Q: The target is a DUF3977 family protein: MKKIYAEIGFGNDTFLSTEIEEDDNEYRMAKFMIPKKIKGIYFRFWIFKRVVILSSEKGLVFQRKDRNKLKILFGIQGTNDINN

The starting binder is a nanobody: EVQLVESGGGLVKPGGSLRLSCAASGFTFSNYIMAWFRQAPGKEREFVSAIFTDGTTAYARSVKGRFTISRDNAKNSLYLQMNSLRAEDTAVYYCAAAGASAEYPFRSNMKYWGQGTLVTVSS

Folding the sequences together gives this model.
């Protein structure tokens, strides 16, 4: 199963990026690549040690992290695996 | 007809560097997504890096910041500069090619594979 997170905004290395999780690998591309099977959308705000996520699948989520970061992202999550 | 020939592998100490090359022939190189994969003993072949036809790059999280992929369309050649090498980078490294219509540099999208070049990182 290939999980895909297409993101726009600040805090990744590039303004447009896509992270792919495939089995034992995680990799990121400097392109915005919308998943074939969309599961949801989200906004992710990481300011200092605090993260707020507004997610279509999970609603409002709050997290605390050990690291200071600044991320302001809009994302589309989904998969590219086809039902078999 | 189609050939991908890797070179530049060898034995290197941790923290060292190697540069891998892949010479391509038998297809229009500039129309293909080019990628490096690697396979350690007892493991499946895993994605390392890719470079798209427009020059956009992708990297596995484990190598980002240490490895740099590049291509030279005039020389039909693909390169991988590997810096700050670690023991876990030990593997056979494979050059691979997918048509531009593949969209993603997944292992299953690769049409052509090289024979591999061994990289050993050991004290």
């Amino acid at each position: 199963m290939k999980k895909i997170y297409a993101e726009i905004g600040f805090g990744n290395d590039t303004f447009l990026s896509t992270e792919i999780e495939e089995d034992d690998n995680e990799y990121r591309m400097a392109k915005f690549m919308i998943p074939k099977k969309i599961k949801g959308i989200y906004f992710r705000f990481w300011i200092f040690k605090r993260v707020v996520i507004l997610s279509s699948e999970k609603g409002l989520v709050f997290q605390r992290k050990d690291r200071n970061k600044l991320k302001i992202l809009f994302g589309i999550q989904g998969t590219n695996d086809i039902n078999n | 007809e189609v050939q991908l020939v890797e070179s530049g592998g060898g034995l290197v100490k941790p923290g060292g560097s190697l540069r891998l090359s892949c010479a391509a022939s038998g297809f229009t190189f500039s129309n293909y997504i080019m990628a490096w994969f690697r396979q350690a003993p007892g493991k499946e072949r895993e994605f390392v890096s890719a470079i798209f036809t427009d020059g956009t790059t992708a990297y596995a999280r484990s190598v980002k910041g240490r490895f740099t992929i590049s291509r030279d369309n005039a020389k039909n050649s693909l390169y991988l500069q590997m810096n700050s090498l670690r023991a876990e980078d030990t593997a056979v490294y494979y050059c691979a090619a997918a048509g531009a219509s593949a969209e993603y540099p997944f292992r299953s999208n690769m049409k052509y594979w090289g024979q591999g070049t061994l990289v050993t990182v050991s004290s």

A: Every structure and outcome here is a computed prediction, and none comes from a binding measurement.

Q: What does p.Ser108Glu do in the binder's CDR3?

A: It outperforms the starting design in silico and becomes the parent for further replacements. Serine only grazes target Lys2, whereas glutamate forms a salt bridge with it, which probably outweighs the like charge of nearby target Glu22. Binder Thr57 also gains a backbone hydrogen bond with target Ala30.

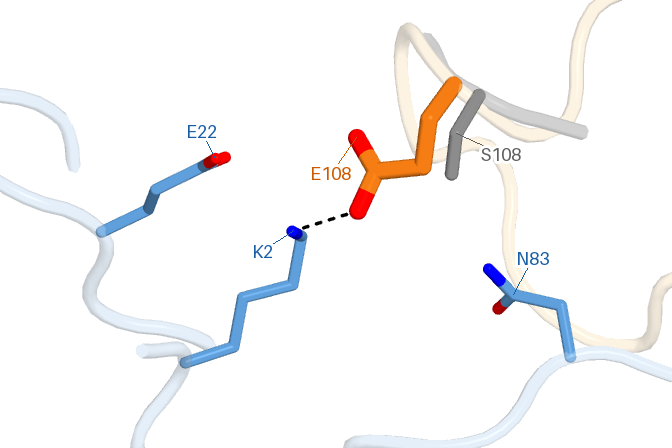
Replacement p.Ser108Glu, old side chain gray and new orange, with target Lys2, Glu22 and Asn83 in blue. Here and below, any dashes link polar atoms that lie close in one sampled model; the text counts only contacts that most of the models share.

Q: What about p.Ser101Asn/p.Tyr104Trp, both in CDR3?

A: This design greatly underperforms the parent in silico and is dropped. Binder Ser101 has no lasting contact, but Tyr104 rests against target Ile4, Ile20, Met33 and Asn80. The variant cannot be placed reliably. Tryptophan may be too bulky for that mostly hydrophobic patch, though neither replacement is isolated.

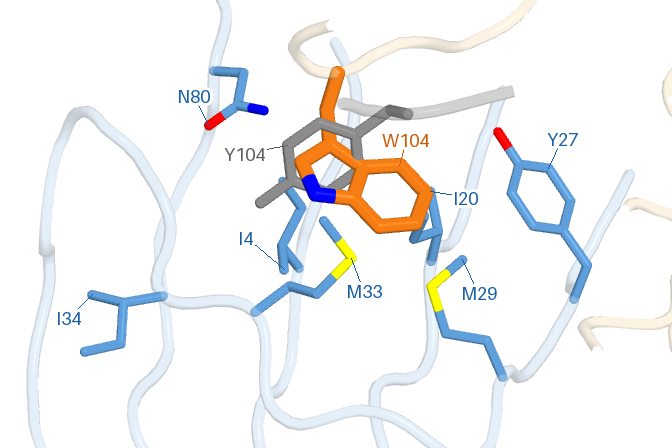
Replacement p.Tyr104Trp with target Ile4, Ile20, Met33 and Asn80.

Q: And p.Tyr104Arg/p.Arg107Lys, in the same loop?

A: In silico it underperforms by a wide margin, with no dependable placement. Binder Arg107 has no steady partner in the parent, so a charge in tyrosine's hydrophobic site is the likelier, though unproven, cause.

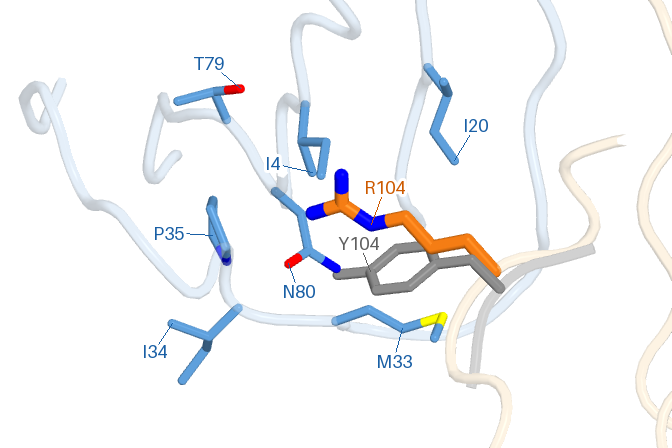
Replacement p.Tyr104Arg, overlaid on the parent's pose, with target Ile4, Ile20 and Met33.

Q: How does p.Tyr104Gln fare alone?

A: It underperforms heavily in silico. The predicted complex becomes uncertain, suggesting that a flexible, polar amide cannot replace the ring against the target's isoleucines and Met33.

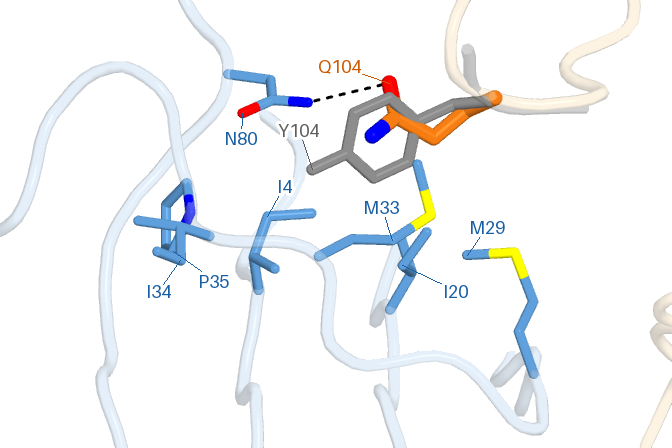
Replacement p.Tyr104Gln with target Ile4, Ile20, Met33 and Asn80.

Q: What happens with p.Ala58Gln in CDR2?

A: The design greatly underperforms in silico. Alanine's methyl group sits against target Met29, while the glutamine variant has no trustworthy placement. There may be too little room for a longer side chain.

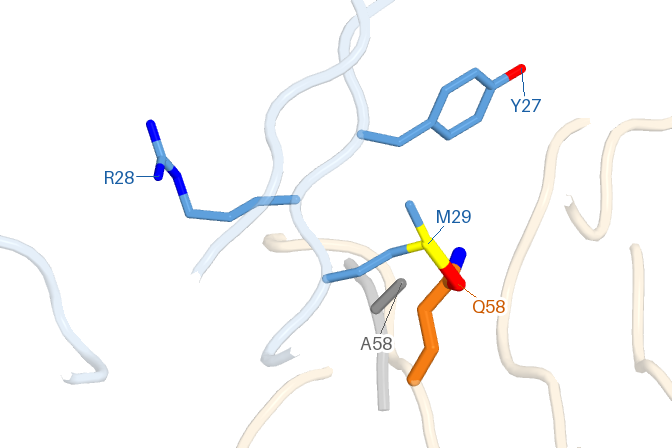
Replacement p.Ala58Gln with target Tyr27, Arg28 and Met29.

Q: And p.Tyr104Phe/p.Asn109Asp in CDR3?

A: It roughly matches the parent in silico and is not kept. Phenylalanine preserves tyrosine's packing partners, suggesting that the ring matters more than the hydroxyl. Binder position 109 loses a faint contact with target Asn83.

Elsewhere, binder Phe52 gains packing against target Met33, while backbone hydrogen bonds to target Arg28 and Ala30 disappear, as does binder Glu103's salt bridge to target Lys36.

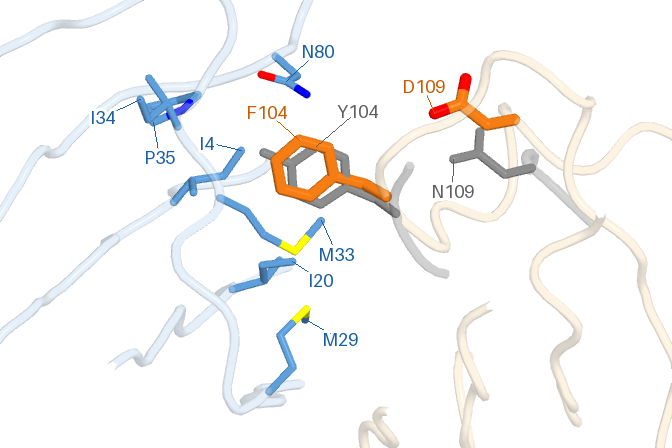
Replacements p.Tyr104Phe/p.Asn109Asp with target Ile4, Ile20, Met33 and Asn80.

Q: What does p.Tyr104Val give?

A: A design that severely underperforms in silico and cannot be positioned with confidence. Valine is hydrophobic but short, and presumably cannot span the patch the ring covers.

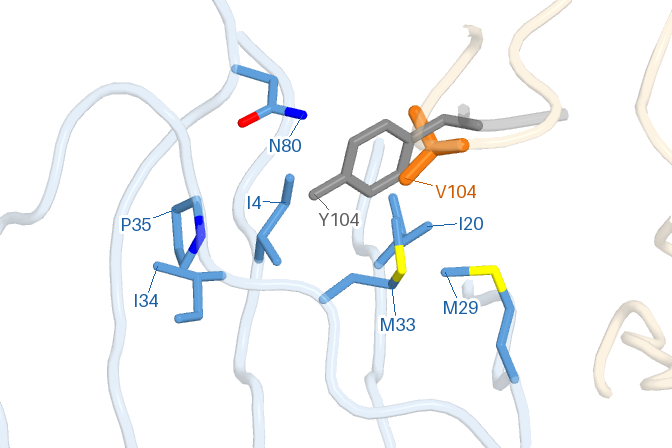
Replacement p.Tyr104Val with target Ile4, Ile20, Met33 and Asn80.

Q: How about p.Thr56Ser/p.Phe106Leu, in CDR2 and CDR3?

A: The pair underperforms sharply in silico. In the parent, Thr56 lies against target Ala30 and Lys31, and Phe106 against target Lys2, Ile20 and Tyr27. The variant has no reliable placement. Both replacements trim packing surface, so either could be responsible.

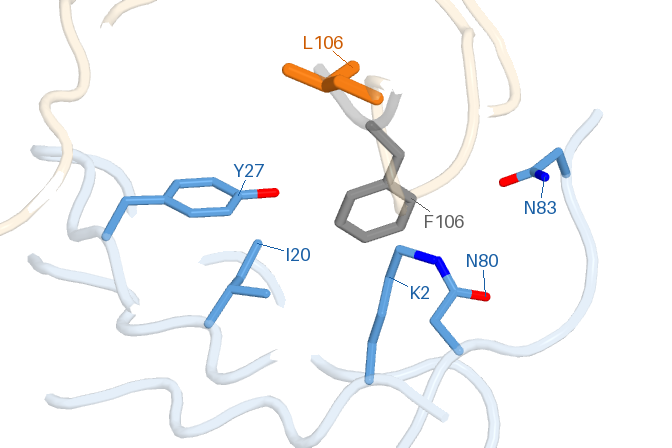
Replacement p.Phe106Leu, overlaid on the parent's pose, with target Lys2, Ile20 and Tyr27.

Q: What does p.Thr57Trp do in CDR2?

A: It outperforms the parent in silico and is carried forward. The backbone hydrogen bond with target Ala30 remains, and the broad indole adds packing against target Thr14 and Ala30, plausibly explaining the gain.

Binder Tyr104 loses target Ile4 but gains a hydrogen bond to target Asn80. Binder Pro105 now meets target Tyr27, and binder Arg61 comes near the like charge of target Arg28.

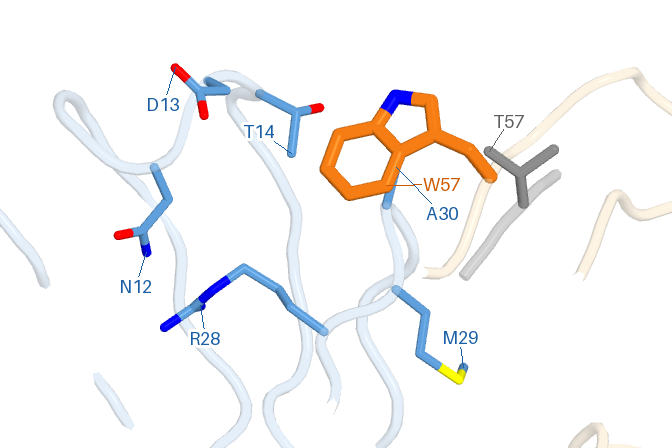
Replacement p.Thr57Trp with target Thr14, Arg28 and Ala30.

Q: And p.Phe52Met, also in CDR2?

A: It is about level in silico, so the parent stays. Phenylalanine touches target Met29 and Lys31, while methionine keeps only Met29. Hydrophobic contact with that residue may be enough here.

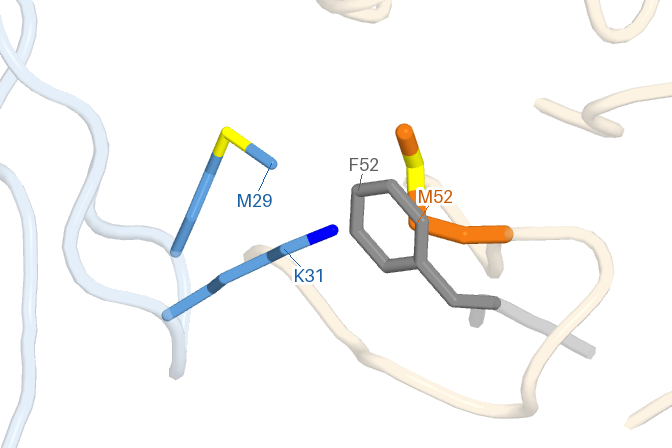
Replacement p.Phe52Met with target Met29 and Lys31.

Q: What comes of p.Trp57Thr/p.Glu103Gln, in CDR2 and CDR3?

A: In silico, this design greatly underperforms. Threonine merely brushes target Arg28, Met29 and Ala30, losing tryptophan's packing and the backbone hydrogen bond. Binder position 103 makes only glancing contact either way.

Binder Tyr104 also shifts its contacts, and binder Glu44 approaches the like charge of target Asp23. Removing the indole probably contributes, but so may neutralizing Glu103.

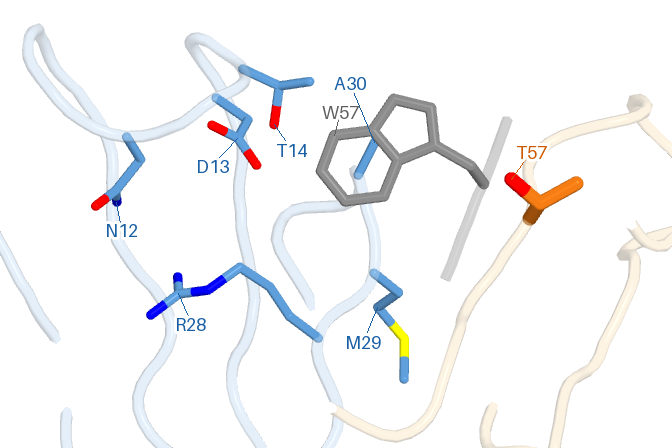
Replacement p.Trp57Thr with target Thr14, Arg28, Met29 and Ala30.

Q: How does p.Tyr59Phe fare in CDR2?

A: It underperforms the parent in silico. The backbone hydrogen bond with target Arg28 survives, although binder Thr56 loses its packing against target Ala30. These contacts do not explain why the hydroxyl matters.

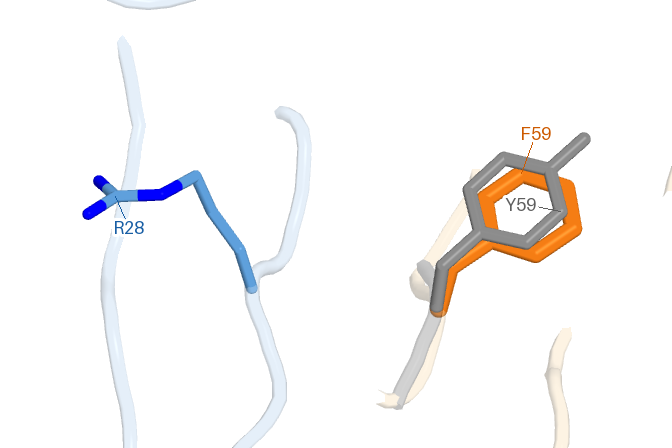
Replacement p.Tyr59Phe with target Arg28.

Q: And p.Tyr59Thr/p.Tyr104Gln?

A: That combination underperforms by a large margin in silico. Binder Thr59 retains the backbone bond to target Arg28, and binder Thr56 again loses target Ala30. Binder Gln104 keeps the hydrogen bond to target Asn80 but gives up packing against target Ile20, Met29 and Met33. This fits a need for the ring, though both replacements may contribute.

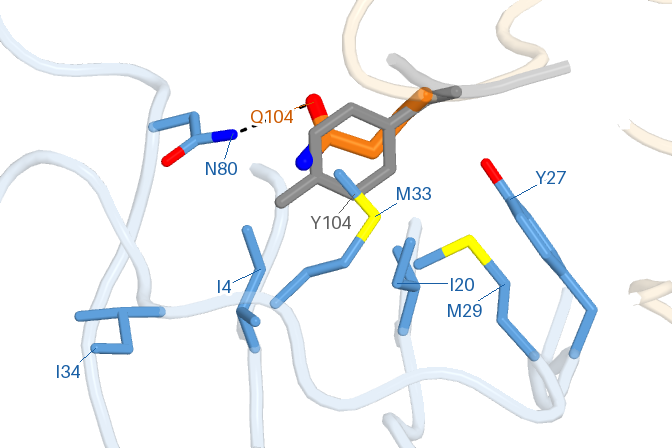
Replacement p.Tyr104Gln with target Ile20, Met29, Met33 and Asn80.

Q: What about p.Tyr104Phe/p.Phe106Leu?

A: It underperforms heavily in silico and cannot be placed reliably. The parent's Tyr104 covers target Ile20, Met29 and Met33, and its Phe106 lies against target Lys2 and Tyr27. Phenylalanine at 104 is tolerated in an earlier design, so suspicion falls on the leucine, though it is never tested alone.

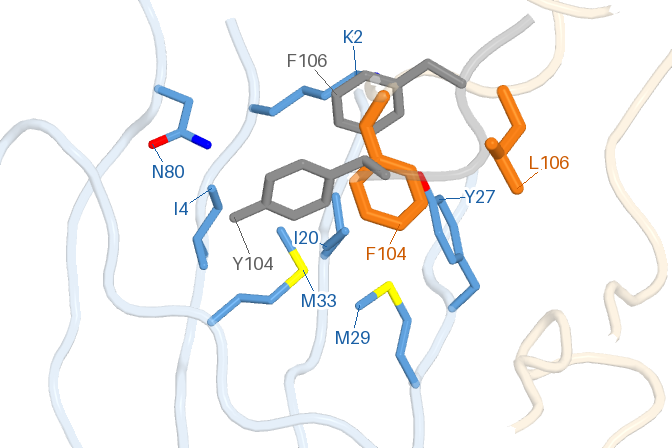
Replacements p.Tyr104Phe/p.Phe106Leu with target Lys2, Ile20, Tyr27 and Met33.

Q: What does p.Ala58Asp do?

A: The design severely underperforms in silico, leaving the complex uncertain. Aspartate would put extra bulk and a charge where alanine meets the nonpolar target Met29, probably a poor fit on both grounds.

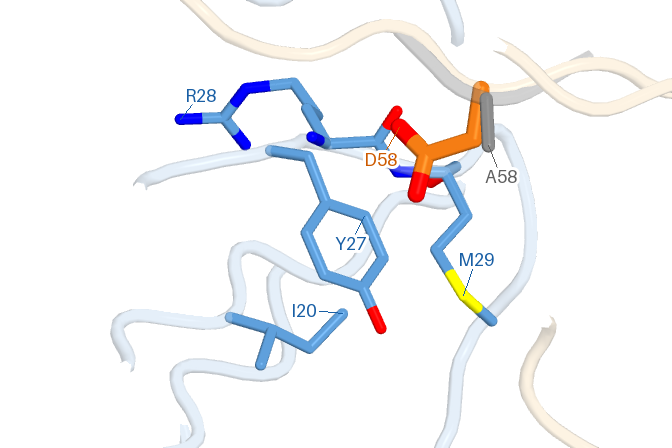
Replacement p.Ala58Asp, overlaid on the parent's pose, with target Tyr27, Arg28 and Met29.

Q: And p.Ala58Gly/p.Gly99Asp, in CDR2 and CDR3?

A: This design outperforms in silico and becomes the parent. Glycine only skims target Arg28 and Met29, and binder position 99 has no steady contact before or after. However, binder Phe47 gains packing against target Met29, binder Phe52 reaches target Met33, and binder Tyr104 hydrogen bonds to the backbone of target Ile34.

Binder Thr56 loses target Ala30, while binder Arg61 loses both its salt bridge to target Glu19 and its closeness to target Arg28. Removing the methyl may let neighboring rings settle in, but neither replacement can be credited alone.

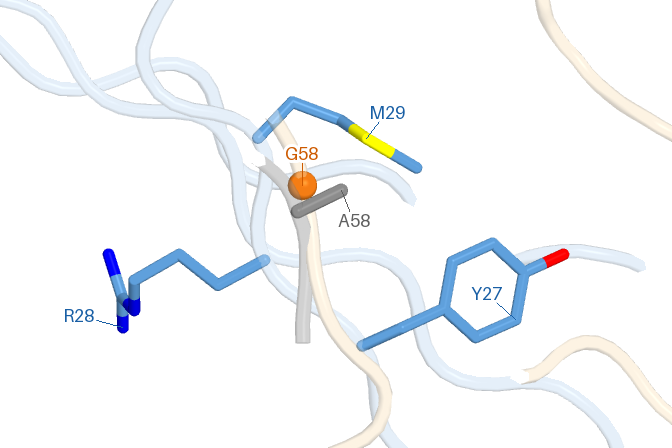
Replacement p.Ala58Gly with target Tyr27, Arg28 and Met29.

Q: How about p.Gly58Tyr?

A: In silico it greatly underperforms, with no dependable placement. A large ring probably crowds the target strand at Arg28 and Met29, consistent with the glutamine and aspartate results.

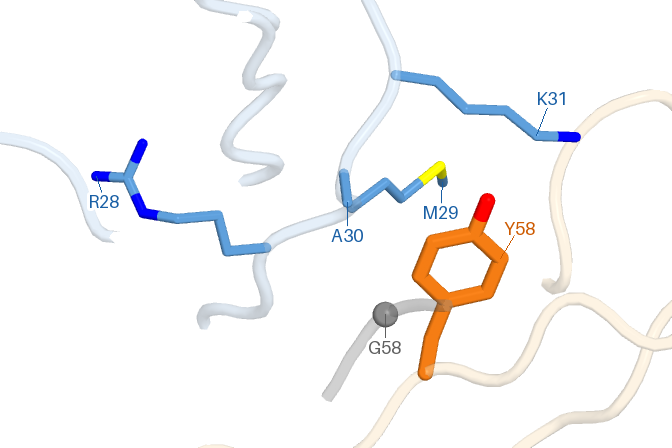
Replacement p.Gly58Tyr with target Arg28, Met29, Ala30 and Lys31.

Q: What happens with p.Tyr59Phe/p.Tyr104Met?

A: It underperforms in silico, so the parent stays. Binder Phe59 keeps the backbone bond to target Arg28. Methionine lies against target Ile4 and Met33, but lacks tyrosine's contact with target Asn80 and hydrogen bond to target Ile34. Binder Trp57 and Phe106 also lose target Thr14 and Asn80, respectively. Since p.Tyr59Phe underperforms alone, methionine's share is unclear.

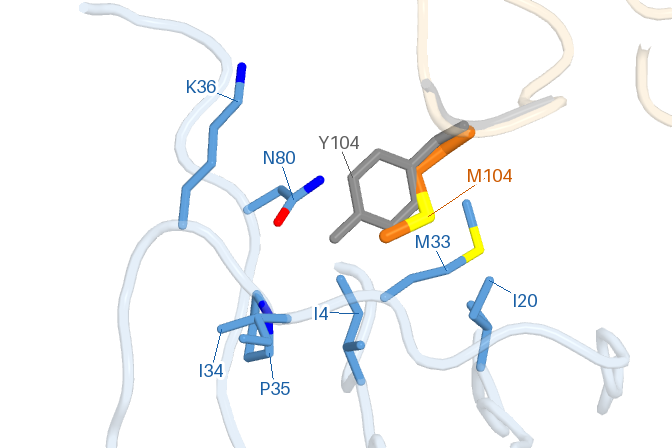
Replacement p.Tyr104Met with target Ile4, Met33, Ile34 and Asn80.

Q: Which design is best overall?

A: The one carrying p.Thr57Trp/p.Ala58Gly/p.Gly99Asp/p.Ser108Glu. It far outperforms the starting design in silico, with a moderately confident predicted interface.

Its sequence is: EVQLVESGGGLVKPGGSLRLSCAASGFTFSNYIMAWFRQAPGKEREFVSAIFTDGTWGYARSVKGRFTISRDNAKNSLYLQMNSLRAEDTAVYYCAAADASAEYPFRENMKYWGQGTLVTVSS

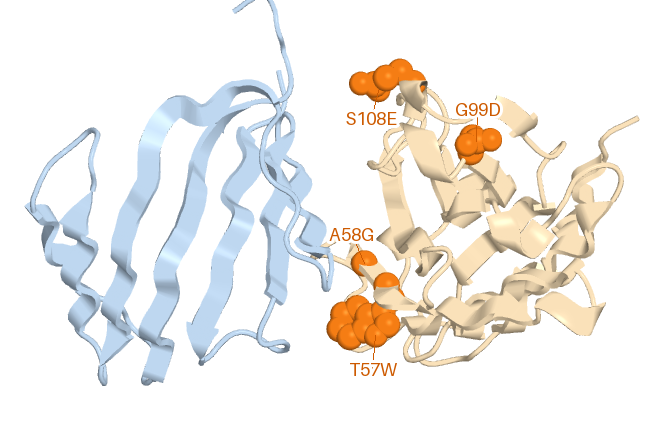
The whole final complex, target pale blue and binder pale orange, with side chains that differ from the start as orange spheres.

Q: What does this target want from a binder?

A: The predictions favor backbone pairing of binder Trp57, Tyr59 and Arg61 with target Ala30, Arg28 and Glu26, respectively. Along that binder stretch, they prefer a broad aromatic at 57, glycine or alanine at 58, and tyrosine at 59. Hydrophobic side chains at binder 47 and 52 cover target Met29, with methionine tolerated at 52.

In CDR3, they favor tyrosine, or perhaps phenylalanine, at 104 against target Met33 and Asn80, and probably phenylalanine at 106 against target Ile20 and Tyr27. Binder Glu108 supplies a favored salt bridge to target Lys2. Binder Asp54 and Lys64 pair with target Lys31 and Asp13, though no replacement tests them.

The predictions argue against bulk or charge at binder 58, against short, strongly polar or charged side chains at 104, and, less certainly, against tryptophan at 104 or leucine at 106.